Mutating a minibinder against a Rhizobiaceae HTH cro/C1-type domain protein

Target sequence: MLIAPSTILKAAREFLGLSQDQVEALLGISRKTVQRVERGDPVIEHYVLRLQLFYEENGIEFVPPANEKGWGIFNHNTRDDPLRLNRLPEVKTERKKMRKPVEKALTEKW

Starting binder: MKKIEDYSGFLLRNPPNSDPKTPKDIFIMRGPNPTPRELKGFKRVLKEAKKLAKKYGLELFLLTKEEAEKLYKEYKEAAKKQ

Predicted complex (target, then binder):
């Protein structure tokens, strides 16, 4: 039930290599709502918990502050399931589409 | 000479006598043998940490695998004592 702060949740998303648009596509939470969470704006707690749970399901461990130590964020993907991240969408690179080899981009065979 | 691949974590920390409203310590650790995607994610989080360090005057320490694992154990032990 300990809710991670906005900066910690942003760090978790970045750690997984996900854009806000990709989080919207995966969870159905609007990109605007993800932005509000990450800015620390008021938002229904249910959405914050859904984001945090999603990151935890994908290998992120959150450790709340204790004994003068602050938040810890740990990415266990390589240790637990090194292929898990390959199943998540990567950040879009649409403004660099022209840099892809055309022959490779036109085929999925490799 | 050390490359980013030689570090497994970082610590973002308030210097002594900092403004009490400045964000407190944040410890970040990745797995010891990262895939390229995991390393890319680590680099992205480090970039954000550098922005926060500049904005709030925080100290940023890169941690080798051994240093990060030792600090991770300290974090887990501290959490258990509560």
């Amino acid at each position: 039930m300990l809710i991670a702060p906005s900066t910690i949740l942003k760090a978790a998303r970045e750690f997984l290599g996900l854009s806000q648009d990709q989080v919207e596509a995966l969870l159905g939470i609007s990109r605007k709502t993800v932005q509000r969470v990450e800015r620390g704006d008021p938002v229904i707690e249910h959405y914050v918990l859904r984001l945090q749970l999603f990151y935890e399901e994908n290998g992120i461990e959150f450790v709340p502050p204790a004994n003068e130590k602050g938040w810890g964020i740990f990415n266990h993907n390589t240790r637990d399931d090194p292929l898990r991240l390959n199943r998540l969408p990567e950040v879009k690179t649409e403004r660099k589409k022209m840099r892809k080899p055309v022959e490779k981009a036109l085929t999925e065979k490799w | 000479m050390k490359k980013i691949e030689d570090y497994s974590g970082f610590l973002l920390r308030n210097p002594p006598n900092s403004d009490p409203k400045t964000p407190k310590d944040i410890f970040i650790m990745r797995g010891p043998n990262p895939t390229p995607r995991e390393l890319k994610g680590f680099k992205r989080v480090l970039k954000e940490a550098k922005k926060l360090a500049k904005k709030y005057g925080l100290e940023l320490f890169l941690l080798t695998k051994e240093e990060a694992e030792k600090l991770y154990k300290e974090y887990k032990e501290a959490a258990k004592k509560q």

The site centred on the target strand from G72 to N75, which paired with binder strand 2. Binder helix 1 lay against the target helix bearing A11, E14 and F15, while binder helix 2 reached target E61, K69 and F74. All structures and binding effects were computed, not measured. Each round mutated the parent sequence, the best binder up to that point.

Round 1 examined S8P and E38V. Binder S8 had no lasting contact, while E38 hydrogen-bonded to the target T78 backbone and lay against L85. Predicted binding was enhanced, and both mutations were kept. P8 made no lasting contact either, V38 met target N77, and binder N33 and P34 gained backbone bonds to target R79. Removing a partly buried charge may have helped, though neither mutation was tested alone.

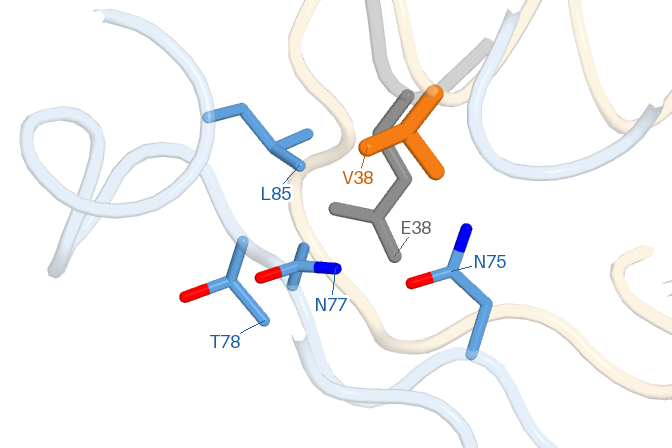
E38V near target N75, N77, T78 and L85, with the old side chain gray, the new one orange and target residues blue. Only one of the repeated predictions is pictured each time, with dashes for its possible hydrogen bonds; the text follows the consensus of the predictions, so the two can differ.

Round 2 made P34M and R37W. Binder P34 bonded through its backbone to target R79, and R37 to the backbone of target L16, L85, L88 and P89. With these mutations, predicted binding appeared diminished. M34 lost its contact and W37 merely rested on target L85. Tryptophan probably could not replace arginine's reach and multiple hydrogen-bond donors.

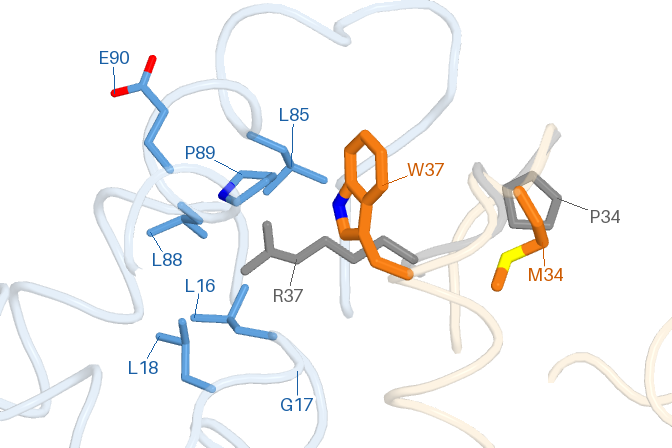
R37W and P34M, with target L16, G17, L85, L88 and P89.

Round 3 made I26M and R37V. Binder I26 touched target I8, and R37 held the same backbone bonds. The computed effect was unfavorable for binding. M26 still met I8, but V37 only grazed target G17, again suggesting that arginine's hydrogen bonds were missed.

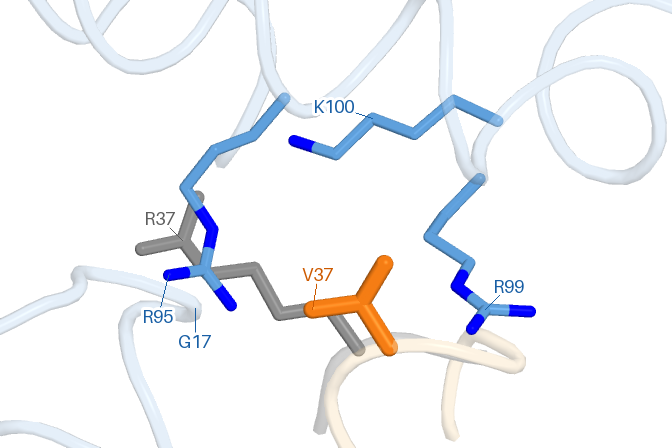
R37V, with target G17, R95, R99 and K100, the old binder overlaid on the new pose.

Round 4 made N33D, E74P and A78E. Binder N33 bonded to the target R79 backbone, E74 formed a salt bridge with target K69, and A78 touched target A66. The model said the interface weakened greatly. E78 gained a hydrogen bond to target N67, but the R79 bond and the salt bridge disappeared. Proline lacks a backbone NH and may also have distorted helix 2.

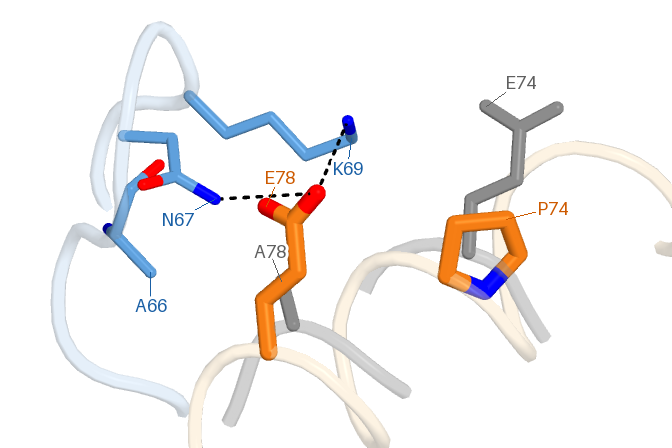
A78E and E74P, with target A66, N67 and K69.

Round 5 made M29G, L71V and Y75F. Binder M29 paired with the target strand and touched F74, L71 grazed target K69, and Y75 lay against target K69, G70, G72 and F74. Predicted recognition improved over the parent sequence, and all three were carried forward. G29 kept the backbone pairing, V71 made no lasting contact, and F75 lay against target K69, W71 and G72. Binder I26 moved from target I8 to W110, and F27 gained target G72. Trimming the side chains may have let the binder settle closer, but their contributions could not be separated.

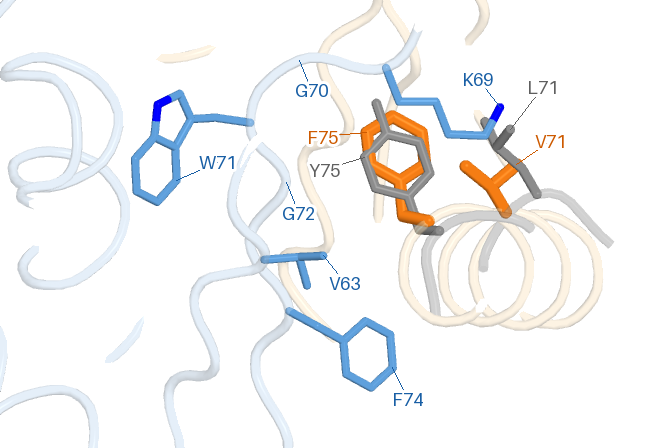
Y75F and L71V, with target V63, K69, W71, G72 and F74.

Round 6 examined R30Y, E74K and A79M. Binder R30 touched target F15 and bonded through its backbone to N75, E74 grazed target K69, and A79 grazed target V63, P64 and A66. Predicted binding was essentially unaffected, so the parent sequence stayed. The binder repositioned, with Y30 against target F15 and N75 and M79 against V63 and P64. These contacts, and new bonds from binder N33, possibly offset packing lost at I26 and F27.

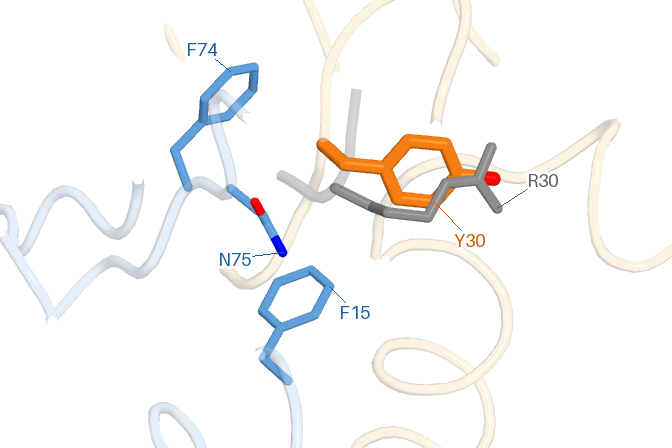
R30Y, with target F15, F74 and N75, the old binder overlaid on the new pose.

Round 7 made E48D and Y56E. Binder E48 brushed target T7, K109 and W110, while Y56 had no lasting contact. In their presence, modelled binding appeared sharply diminished. D48 gained a salt bridge to target K10, but binder I26 and I28 lost target W110. E56 stayed off the interface, so any harm from it was presumably indirect, perhaps through the binder's fold.

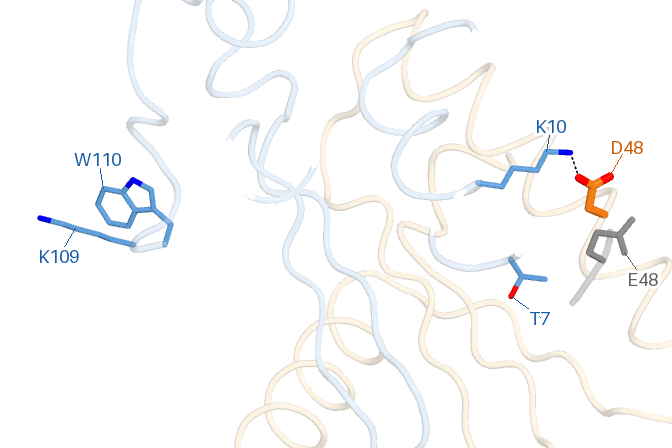
E48D, with target T7, K10, K109 and W110.

Round 8 made F42Y and A78S. Binder F42 rested on target F15, and A78 on target K69. The predicted effect was unfavorable. Y42 kept F15, whereas S78 only skimmed target A66, N67 and K69. Both mutations added a hydroxyl, which may have been poorly suited to these nonpolar contacts.

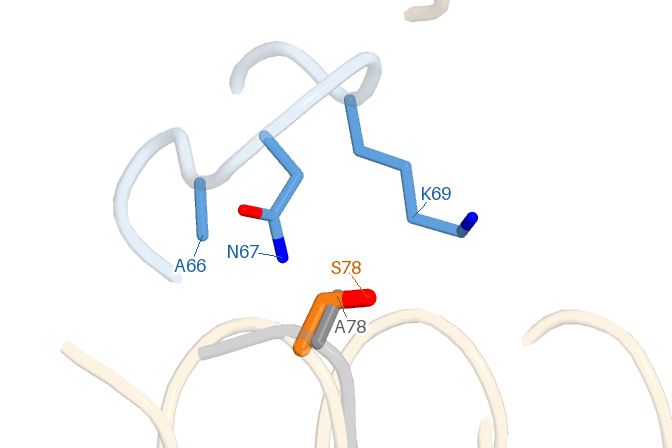
A78S, with target A66, N67 and K69.

Round 9 made F27I and F75L. Binder F27 paired with the backbone of target W71 and I73 and covered G72, I73 and F74, while F75 lay against target K69, W71 and G72. The model indicated a much weaker interface. The binder shifted, and both new side chains lost target G72. Flat rings probably fitted over this glycine better than branched side chains did.

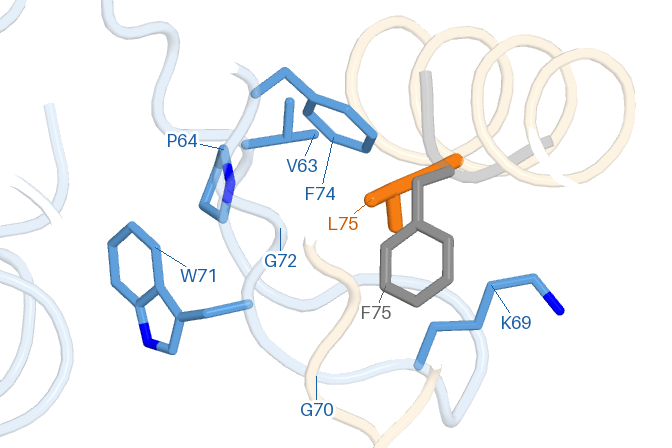
F75L, with target V63, K69, W71, G72 and F74.

Round 10 made F27T, G29Y and F75Y. Binder F27 and F75 shared target G72, and G29 paired with the backbone of target I73 and N75. Predicted recognition was far poorer than in the parent sequence. Y29 reached target F74 and Y75 bonded to the W71 backbone, but the T27 side chain retained only F74. The additions apparently could not make up for the missing ring.

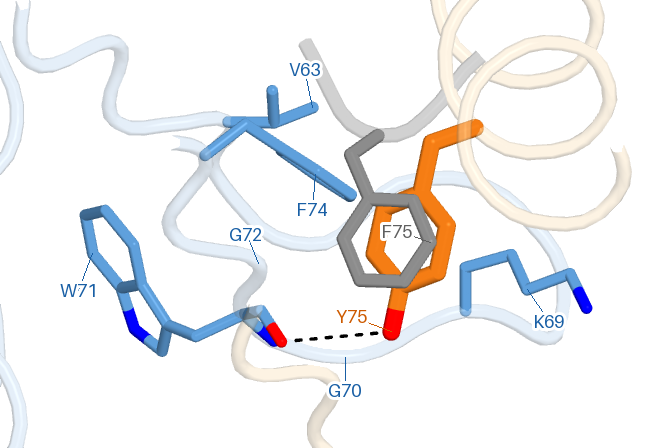
F75Y, with target V63, K69, W71, G72 and F74.

Round 11 examined Y72E and K76I. Binder Y72 hydrogen-bonded to target E61 and touched F74, while K76 formed a salt bridge with E61. Computed binding was greatly diminished. Both new residues touched target F74 and E72 paired with target R79, but neither held E61. That carboxylate was likely better served by hydrogen-bond donors than by another acid and a hydrocarbon.

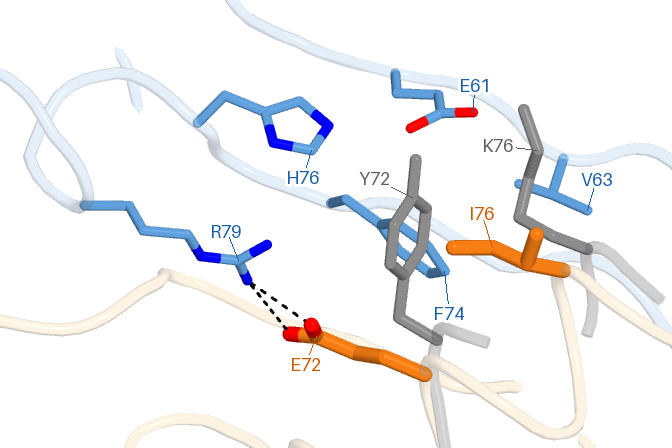
Y72E and K76I, with target E61, F74, H76 and R79.

Round 12 made R44N and F75Y. Binder R44 grazed target K10 and E14, and F75 lay against target K69, W71 and G72. With this pair, predicted binding appeared much reduced. The binder moved, N44 only brushed E14, and Y75 exchanged W71 for target V63. The hydroxyl may have changed how helix 2 sat, although losing a positive charge near E14 could also have mattered.

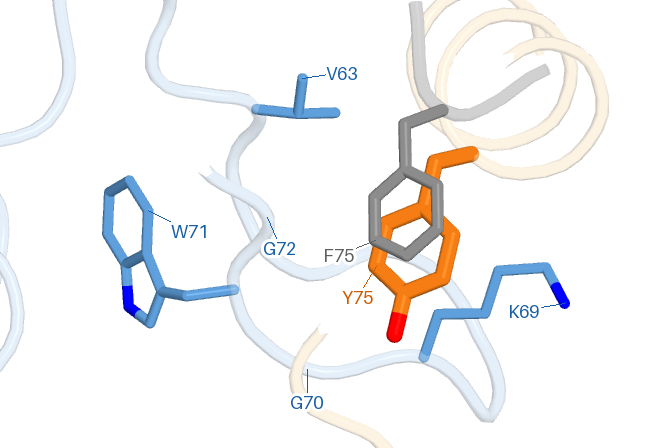
F75Y, with target V63, K69, G70, W71 and G72.

Round 13 made F27N, R30M and L52F. Binder F27 covered the target strand, R30 touched target F15 and bonded to N75, and L52 touched target W110. The computed effect was strongly unfavorable. N27 kept its backbone pairing but no longer covered G72 or I73, M30 kept only F15, and F52 left W110, as did binder I26 and I28. Reduced hydrophobic packing was a plausible cause.

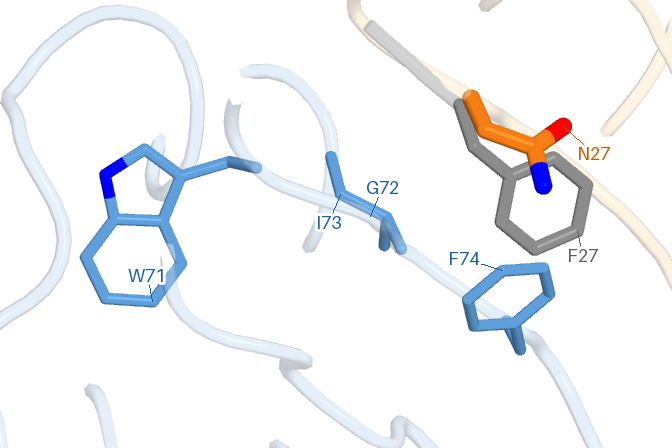
F27N, with target W71, G72, I73 and F74.

Round 14 made F27R and Y72S. Both original binder rings touched target F74, with F27 also covering G72 and I73, and Y72 bonding to E61. The model said the interface weakened severely. R27 and S72 each kept F74 but lost those other side-chain contacts. Serine was probably too short to reach E61, and arginine a poor substitute for a nonpolar ring.

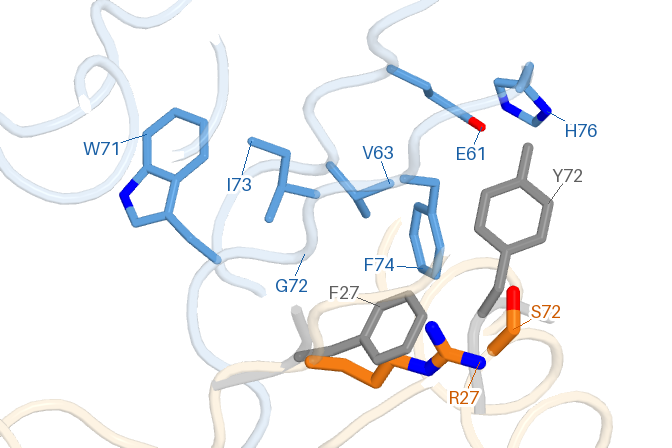
F27R and Y72S, with target E61, G72, I73 and F74.

Round 15 made F27T, G29Y and P32L. Binder F27 and G29 paired with the target strand, while P32 lay against target T78 and R79 and bonded through its backbone to T78. Predicted recognition fell far below that of the parent sequence. Strand pairing survived and Y29 touched target F74, but T27 lost its packing and L32 only skimmed the target loop. Backbone pairing alone seemed insufficient.

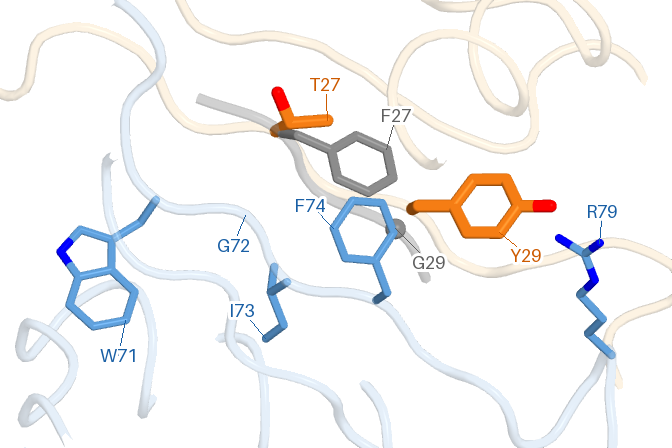
F27T and G29Y, with target W71, G72, I73, F74 and R79.

Round 16 examined D25F, E48A and F75Y. Binder D25 bonded to the target G70 backbone, E48 brushed target T7, K109 and W110, and F75 lay against target K69, W71 and G72. Modelled binding was diminished. In a shifted pose, F25 kept the backbone bond, A48 lost contact, and Y75 traded W71 for target V63 and G70. The contacts did not single out a cause.

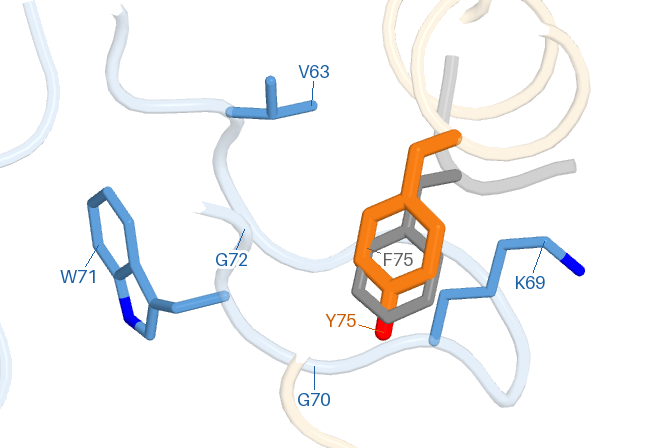
F75Y, with target V63, K69, G70, W71 and G72, the old binder overlaid on the new pose.

Round 17 made I26Y, V38I and F42W. Binder I26 touched target W110, while V38 and F42 both met target F15. In their presence, predicted binding appeared diminished. Y26 turned to target G70 and W71, I38 moved to target N77 and L85, and W42 stayed on F15. The larger side chains may have disturbed the fit around F15 and W110.

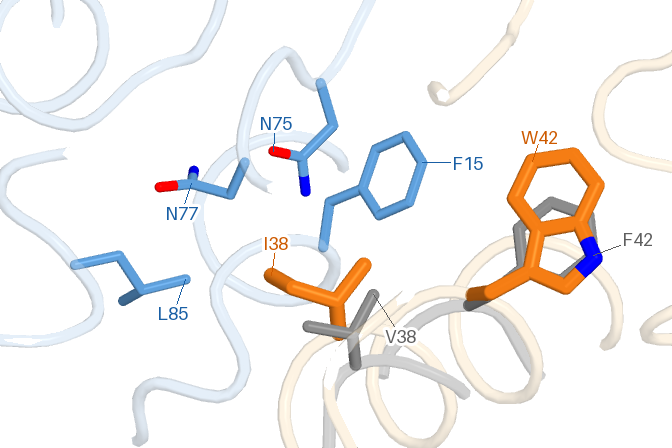
V38I and F42W, with target F15, N75, N77 and L85, the old binder overlaid on the new pose.

The best design came from round 5 and carried S8P, M29G, E38V, L71V and Y75F. It was predicted to bind far better than the starting binder, with a confidently modelled interface.

Final binder: MKKIEDYPGFLLRNPPNSDPKTPKDIFIGRGPNPTPRVLKGFKRVLKEAKKLAKKYGLELFLLTKEEAEKVYKEFKEAAKKQ

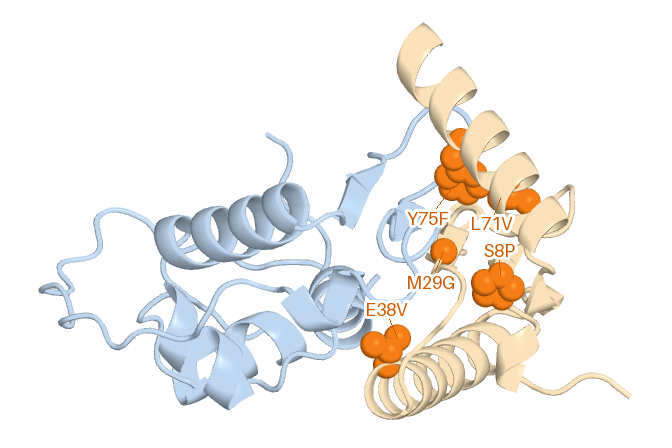
The whole final complex, with the target pale blue, the binder pale orange and side chains that differ from the start as orange spheres.

The predictions favored a binder strand paired with target W71, I73 and N75, with phenylalanine at binder position 27. Every variant replacing F27 fared far worse, though each carried other mutations. Glycine sufficed at 29, and phenylalanine at 75 fared better than tyrosine or leucine in the combinations tried. Around the strand, the favored design placed hydrophobic I28, V38 and F42 against target F15, and I26, I28, A49 and L52 against target W110.

At the polar edges, the predictions favored arginine at binder 37 to reach the target backbone, and Y72 and K76 to hold target E61. Changes to avoid, as far as combined mutations could show, included hydrophobic residues at 37, larger rings at 42, polar residues at 78 and proline within helix 2. A new salt bridge or hydrogen bond was no guarantee of better predicted binding when existing contacts were lost.